Side-chain replacements in a minibinder against a TlpA family reductase

The target is a TlpA family protein disulfide reductase from Thermoleophilia, or possibly one domain of it. Its binding site is made largely of loops, together with a stretch of strand and a few helical residues.

The target sequence is: MQRSTFALILIAGSLALAACGDDPTLDQGARAQPAPAASAPGDERIDDPALRRLRQRGNRLLDGGAEAFEAELAGLRGTPIVVNQWASWCPPCRAEFPIFQRLAERYAGRVAFLGVDMQDDREAALAFMSELATPYPHYFDEDASISRLFGGGRVSPTTGFYDARGKLVFSHLGAYADDAQLEAEIRRYALR

The starting design, a minibinder of 63 residues, is: LEYLRKFRRVEIEPNEHGNFVVLVDRGGEPHLYWLKAEPGETDRDVLEAVNERARRILENLAE

Modelled complex:
């Protein structure tokens, strides 16, 4: 085996915050969410109500595991679905994410996109999503039970393609190289 | 490891999450993924899993 090893370790120290606030408006106890995505072209161009609702939800980290994920798929029946599994500690996931950002916008009226954040630290996942915001939500998949539904429990990234009846028809294992590669598989497996 | 020999470059870098894999095909395109470590998996088991993935990649390229 040929080896080319360039380990780049970037360790950014985070400040520990010891904020003791009595402001009741700040004490909502809610699960933190990433920073809002940049404004997208208006929802009025999306005729499908399920796709409009998905876009309105936006860049959210959702709970509920495989049961909630399967209910989401059921609610999207009638629409093809692309599911992208990732993790914040996964360099190839980060490398491909801009492809999903662009294609999710391009296909916003025709294809539902969902993320699955596998075996991750929640705070690290939120930071990742704040840096690489998407117009679609992501499921927190701490035990990989969601990822295994579409063949992604061992390889990251993994992208699953569901047809409009909710049937998994293809799984792409590993990162996409460019927009054209993902787009070809959207056309072949999602829009067929 | 028959299929790995058909790649221009093969890199496998272990870390705490598993193995970061880089396979560069003959056209120079990189195929990047992370392979989760399995309990009891040896270095030979990892190489066999990477070789099987390489087979799948070569099949997709041949279409």
């Amino acid at each position: 085996m040929q080896r080319s090893t360039f380990a780049l370790i970037l360790i950014a120290g985070s400040l520990a915050l010891a904020a003791c606030g009595d402001d009741p408006t700040l004490d909502q106890g809610a699960r933190a969410q990433p920073a809002p995505a940049a404004s997208a072209p208006g929802d009025e161009r999306i005729d499908d109500p399920a796709l409009r609702r998905l876009r309105q939800r936006g860049n959210r980290l959702l709970d509920g595991g495989a049961e909630a994920f399967e209910a989401e798929l059921a609610g999207l029946r009638g629409t093809p679905i692309v599911v992208n599994q990732w993790a914040s500690w996964c360099p190839p996931c980060r490398a491909e994410f801009p492809i999903f950002q662009r294609l999710a916008e391009r296909y916003a009226g025709r294809v539902a996109f969902l993320g699955v954040d596998m075996q991750d630290d929640r705070e690290a996942a939120l930071a990742f999503m704040s840096e690489l915001a998407t117009p679609y939500p992501h499921y927190f998949d701490e035990d990989a039970s969601i990822s295994r539904l579409f063949g992604g429990g061992r390889v990251s990234p993994t992208t699953g393609f569901y047809d409009a009846r909710g049937k998994l028809v293809f799984s792409h294992l590993g990162a996409y190289a460019d927009d054209a590669q993902l787009e070809a598989e959207i056309r072949r497996y999602a829009l067929r | 490891l028959e299929y790995l020999r058909k790649f221009r470059r093969v890199e496998i870098e272990p870390n705490e999450h598993g193995n970061f894999v880089v396979l560069v095909d003959r056209g120079g395109e990189p195929h990047l993924y992370w392979l989760k470590a399995e309990p009891g998996e040896t270095d030979r088991d990892v190489l066999e899993a990477v070789n099987e993935r390489a087979r799948r990649i070569l099949e997709n390229l041949a279409e």

Every structure described here, and every gain, loss or lack of change, is estimated by computation rather than measured.

At the start, the binder's third strand lies along the site, where L32, W34 and K36 form main-chain hydrogen bonds with the target's A175, S156 and R154, respectively. Each variant is built from the best design so far and compared with it, and replacements always refer to binder residues.

The variant E11N is less likely to bind than the starting design, by the model. E11, on the first strand, has no stable contact with the target, and the variant cannot be placed reliably, so the contacts do not explain the loss.

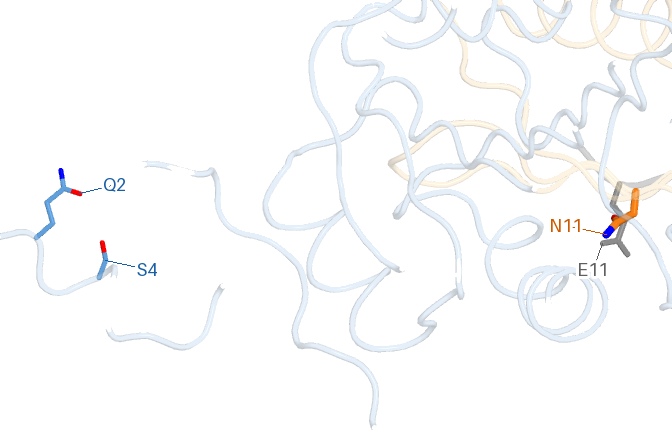
E11N is shown with target Q2 and S4, with the old side chain in gray, the new one in orange and target residues in blue. Only one of the repeated predictions is pictured each time, with dashes for its possible hydrogen bonds; the discussion ignores those that don't recur across predictions.

With R9V+K36G+E38D, predicted binding becomes far less likely, and no dependable complex emerges. R9 on the first strand has no lasting target contact, but K36 and the loop residue E38 both lie against target R154, E38 through a salt bridge. Glycine may loosen the strand and aspartate may shorten the acid's reach, although the effects cannot be separated.

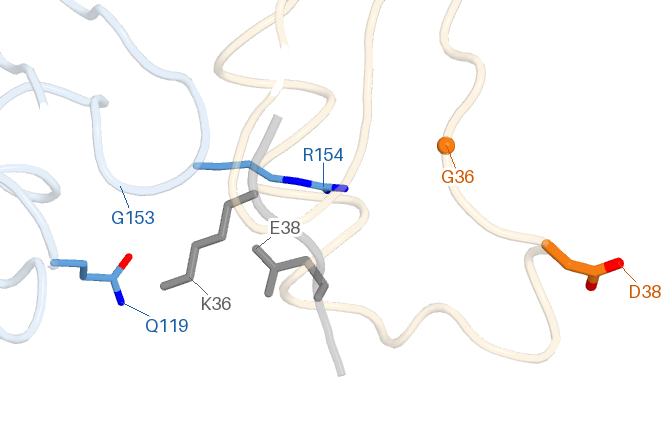
K36G and E38D are overlaid on the earlier design's pose, beside target Q119, G153 and R154.

R8E+R9P+E38K makes the design much less likely to bind in the model and leaves its position uncertain. Neither arginine steadily engages the target beforehand, but proline may disrupt the first strand because it lacks a backbone amide hydrogen. Lysine at 38 also reverses the charge that pairs with target R154.

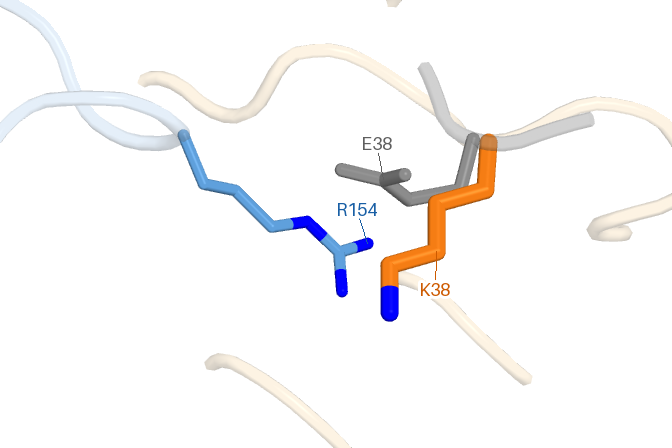
E38K is overlaid on the earlier design's pose, beside target R154.

Y33V+L35T lowers the modelled likelihood of binding. On the third strand, Y33 rests against target V155 and L35 against target R154. The smaller side chains probably cover this surface less well, though there is no reliable complex in which to check this.

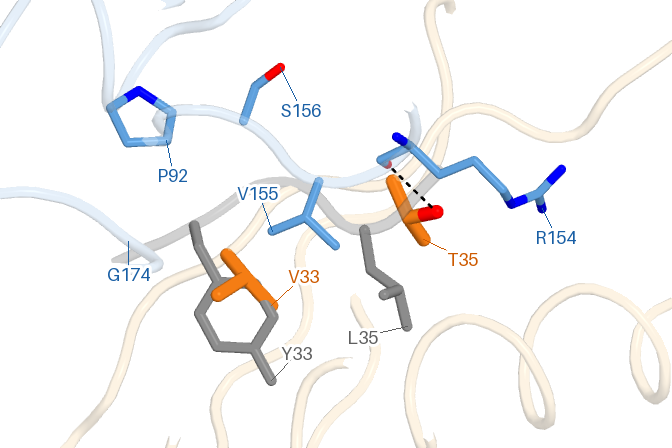
Y33V and L35T appear with target P92, R154, V155, S156 and G174.

K36R leaves the design about as likely to bind, by the model. Arginine keeps the backbone bonds and packing with target R154, adds packing and a hydrogen bond with target Q119, and no longer sits near the like charge of target R148. These changes bring no evident advantage, and the starting design remains the best so far.

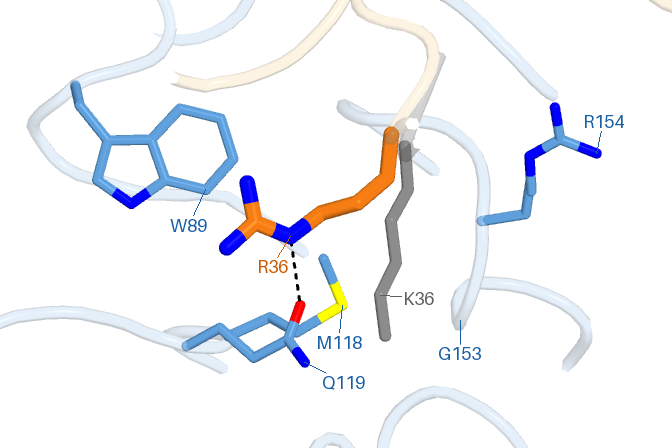
K36R appears with target W89, M118, Q119, G153 and R154.

For E29Q+L32I+E63R, the model finds binding far more likely. On the third strand, residue 29 merely trades a glancing contact with target A177 for one with Q181, while I32 keeps the main-chain bond to target A175 and adds hydrophobic contact with P92. At the binder's C-terminus, R63 gives up the glutamate's salt bridge to target R188, but lies against F170 and forms backbone-mediated hydrogen bonds with V169 and R188.

The binder's second helix also engages: R56 bonds to the backbone of target G151 and meets L173, and N60 bonds to the backbone of target S171. Binder H17 loses contact with target W89. The broader interface plausibly explains the gain, though no single replacement can be credited. All three are carried forward.

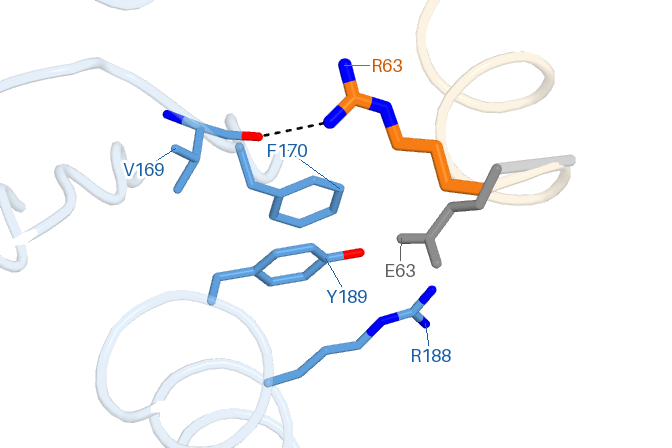
E63R is shown with target V169, F170, R188 and Y189, with the old binder overlaid on the new pose.

F20M+K36R+A49R is predicted to be far less likely to bind than this new best design. Methionine at 20, on the second strand, still meets target P92, and R36 hydrogen-bonds to target Q119. On the second helix, however, R49 puts a positive charge beside target R154, which alanine only grazed, and binder L35 and E41 lose their contacts with that arginine. Repulsion is a reasonable suspect, particularly as K36R alone is neutral in the starting design.

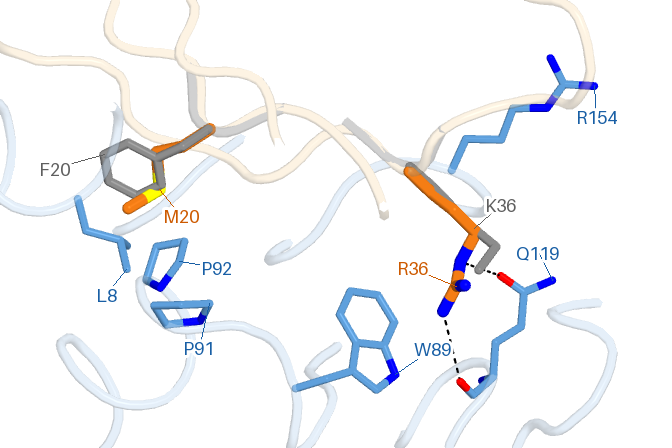
K36R and F20M are shown with target W89, P91, P92, Q119 and R154, with the old binder overlaid on the new pose.

After E38I+E41I, the computed chance of binding falls sharply and the binder has no trustworthy placement. Both loop glutamates form salt bridges with target R154, which isoleucine cannot do. Leaving that arginine without these acidic partners is the probable cost.

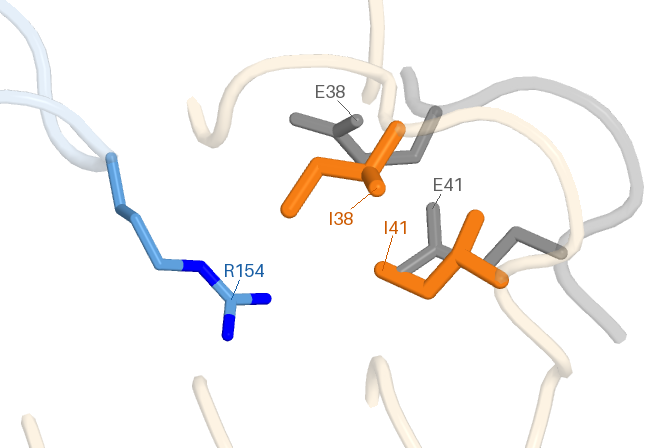
E38I and E41I appear with target R154.

The variant K36Y+N60M+R63M is much less likely to bind, according to the model. Tyrosine loses the lysine's contact with target Q119 but reaches M118, V155 and S156, hydrogen-bonding to the last, and binder H17 returns to target W89. Meanwhile M60 stays against target F170 without bonding to S171, M63 only brushes target R188 and Y189, and binder R56 loses its bond to target G151. The lost bonds to the target's backbone may outweigh the added packing.

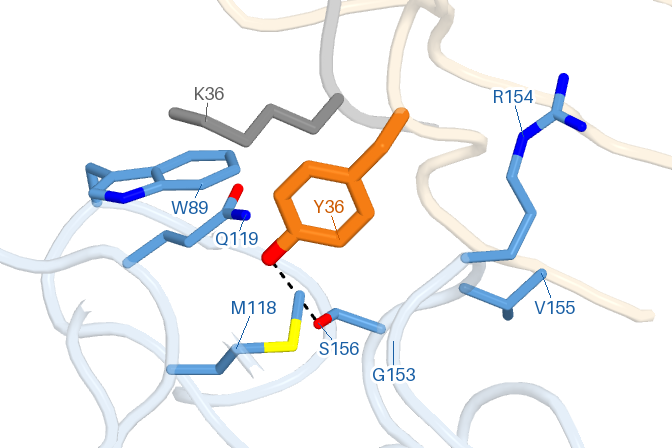
K36Y appears with target W89, M118, Q119, R154, V155 and S156.

F20G+E41L+R63E makes modelled binding far less likely. Glycine removes the contact with target P92, and leucine exchanges a salt bridge with target R154 for a marginal touch. E63 recovers its salt bridge with target R188, and H17 its contact with target W89, but the hydrogen bonds from binder residues 56, 60 and 63 to the target's backbone disappear. With several regions disturbed, the cause cannot be assigned to one.

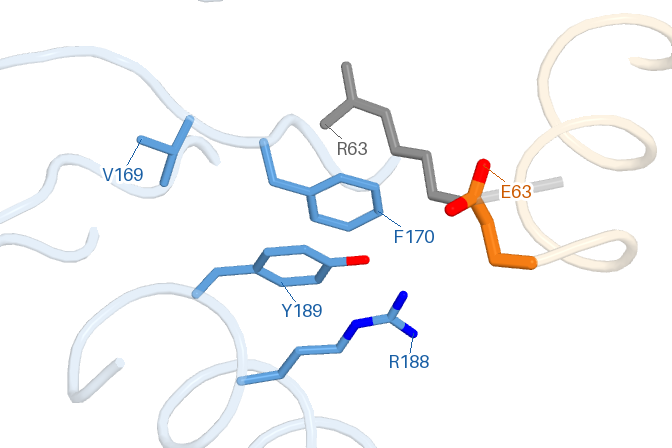
R63E appears with target V169, F170, R188 and Y189.

On its own, E41R leaves the design far less likely to bind, by the model, with no settled arrangement on the target. It turns a salt-bridge partner of target R154 into a like charge. Since nothing else is replaced, this is the most direct indication that position 41 benefits from an acid.

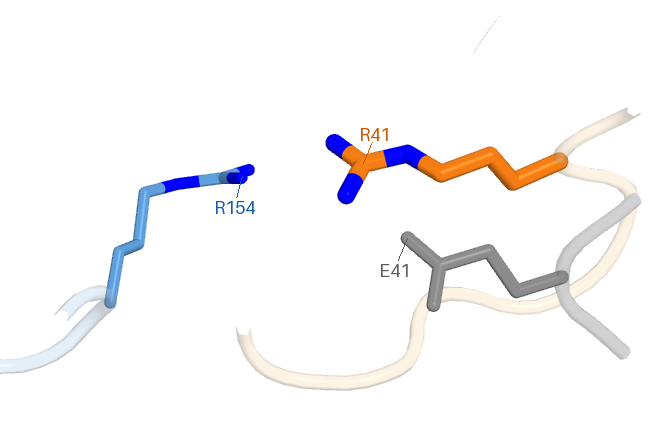
E41R appears with target R154.

With N15R+R26Q, the model rates binding as more likely. Neither position 15 on the first strand nor position 26 in a loop makes a persistent target contact before or after, so the contacts offer no explanation. Both replacements join the best design so far.

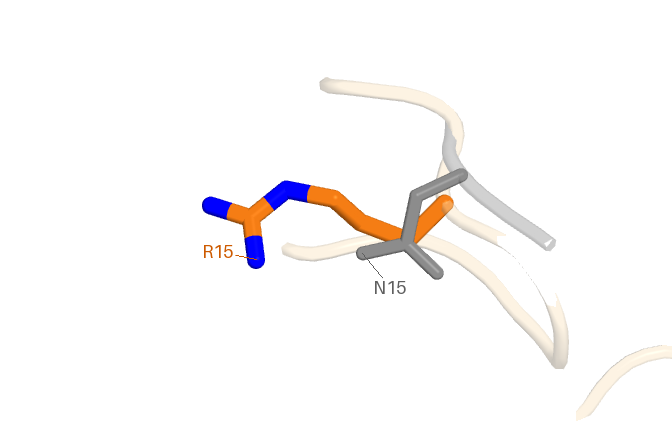
N15R is shown, with no target residue near enough to be drawn.

L35S greatly reduces the predicted likelihood of binding. Leucine lies against target R154, whereas serine forms a hydrogen bond with it. An arginine has a hydrocarbon stem and a flat end group that can both rest on a nonpolar neighbour, and a small hydroxyl is apparently a poor substitute for that support.

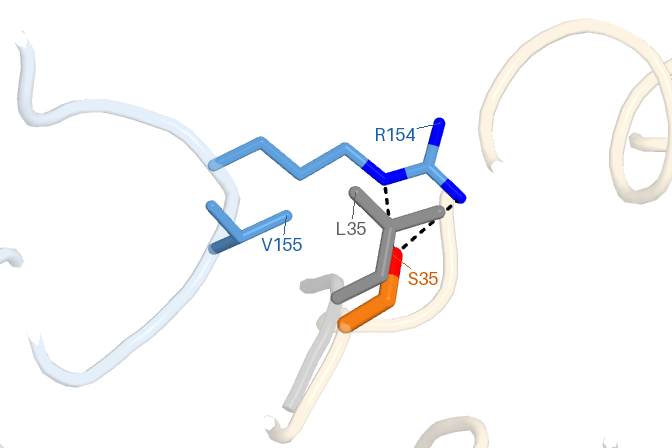
L35S appears with target R154 and V155.

W34M gives a design that is more likely to bind, by the model. Methionine preserves the main-chain bond to target S156 and the tryptophan's contacts with W89, P91 and P92, and it also reaches C90. Binder H17 and K36 gain packing against target W89 and R154, respectively. A long, flexible side chain may follow this nonpolar patch better than a rigid ring does, and the replacement is kept.

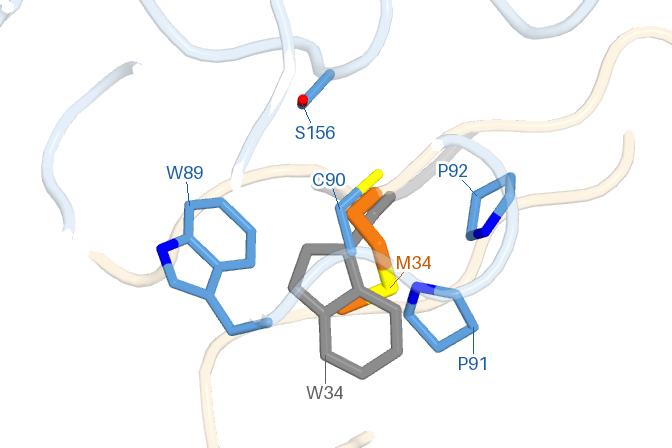
W34M appears with target W89, C90, P91, P92 and S156.

F20Y+E38R leaves the computed likelihood of binding essentially unchanged, and it is not carried forward. The binder shifts, Y20 loses the phenylalanine's contact with target P92, and R38 still lies against target R154 despite their like charges. The contacts do not explain this tolerance, but it suggests that an acid matters less at 38 than at 41.

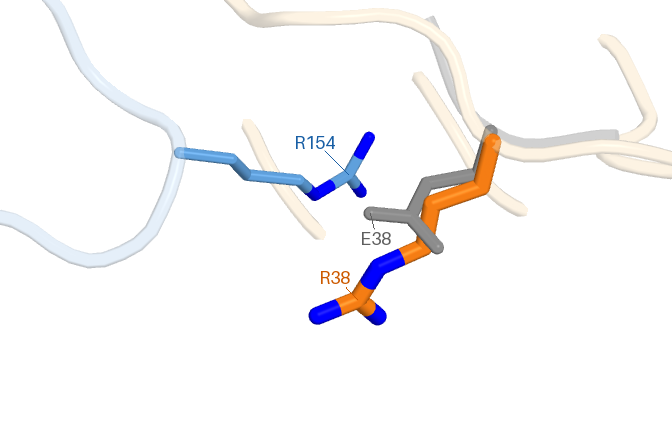
E38R appears with target R154.

With M34V+R53D, binding is far less likely in the model. The shorter valine no longer reaches target P91, and residue 53 on the second helix leaves target L173, lying instead against G152, R154 and V155 and bonding to the backbone of the latter two. The binder moves, bringing its Y3 and Y33 onto target L173 and its F20 onto P91, while its K36 loses packing with target Q119 and R154 and the main-chain pairing with R154. That disturbance of the third strand may account for the loss, and either replacement could cause it.

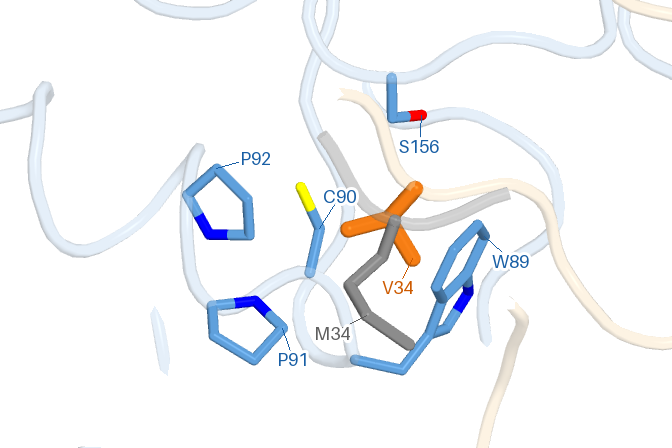
M34V is shown with target W89, C90, P91, P92 and S156, with the old binder overlaid on the new pose.

The best design overall carries N15R+R26Q+E29Q+L32I+W34M+E63R. By the model it is far more likely to bind than the starting design, and its interface is predicted with confidence.

Its sequence is: LEYLRKFRRVEIEPREHGNFVVLVDQGGQPHIYMLKAEPGETDRDVLEAVNERARRILENLAR

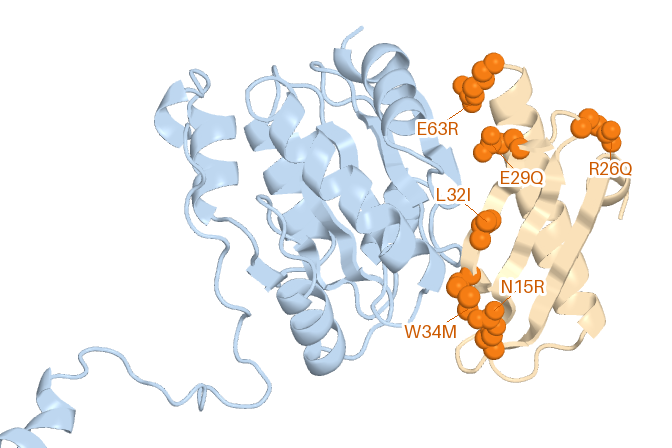
The whole final complex is shown with the target in pale blue, the binder in pale orange and the side chains that differ from the start as orange spheres.

The predictions favor a binder whose third strand pairs, through positions 32, 34 and 36, with the backbone of target A175, S156 and R154. The target's patch from W89 to P92 suits hydrophobic side chains, with methionine preferred to tryptophan at binder position 34, accompanied by I32 and F20. Target R154 is best met by leucine at 35, a long side chain such as lysine or arginine at 36, and glutamate at 41, while the acid at 38 appears more negotiable. Along the second helix and C-terminus, the favored design covers target L173 with R53, R56 and I57, meets F170 with N60 and R63, and offers hydrogen-bond donors at 56 and 60 to the target's backbone.

The predictions argue most clearly against a positive charge at binder position 41 and a small polar residue at 35. On the weaker evidence of combined replacements, they also discourage arginine at 49, glycine or proline in the strands, smaller side chains at 33 and 34, an acid at 53 or 63, and the loss of polar side chains at 60 and 63.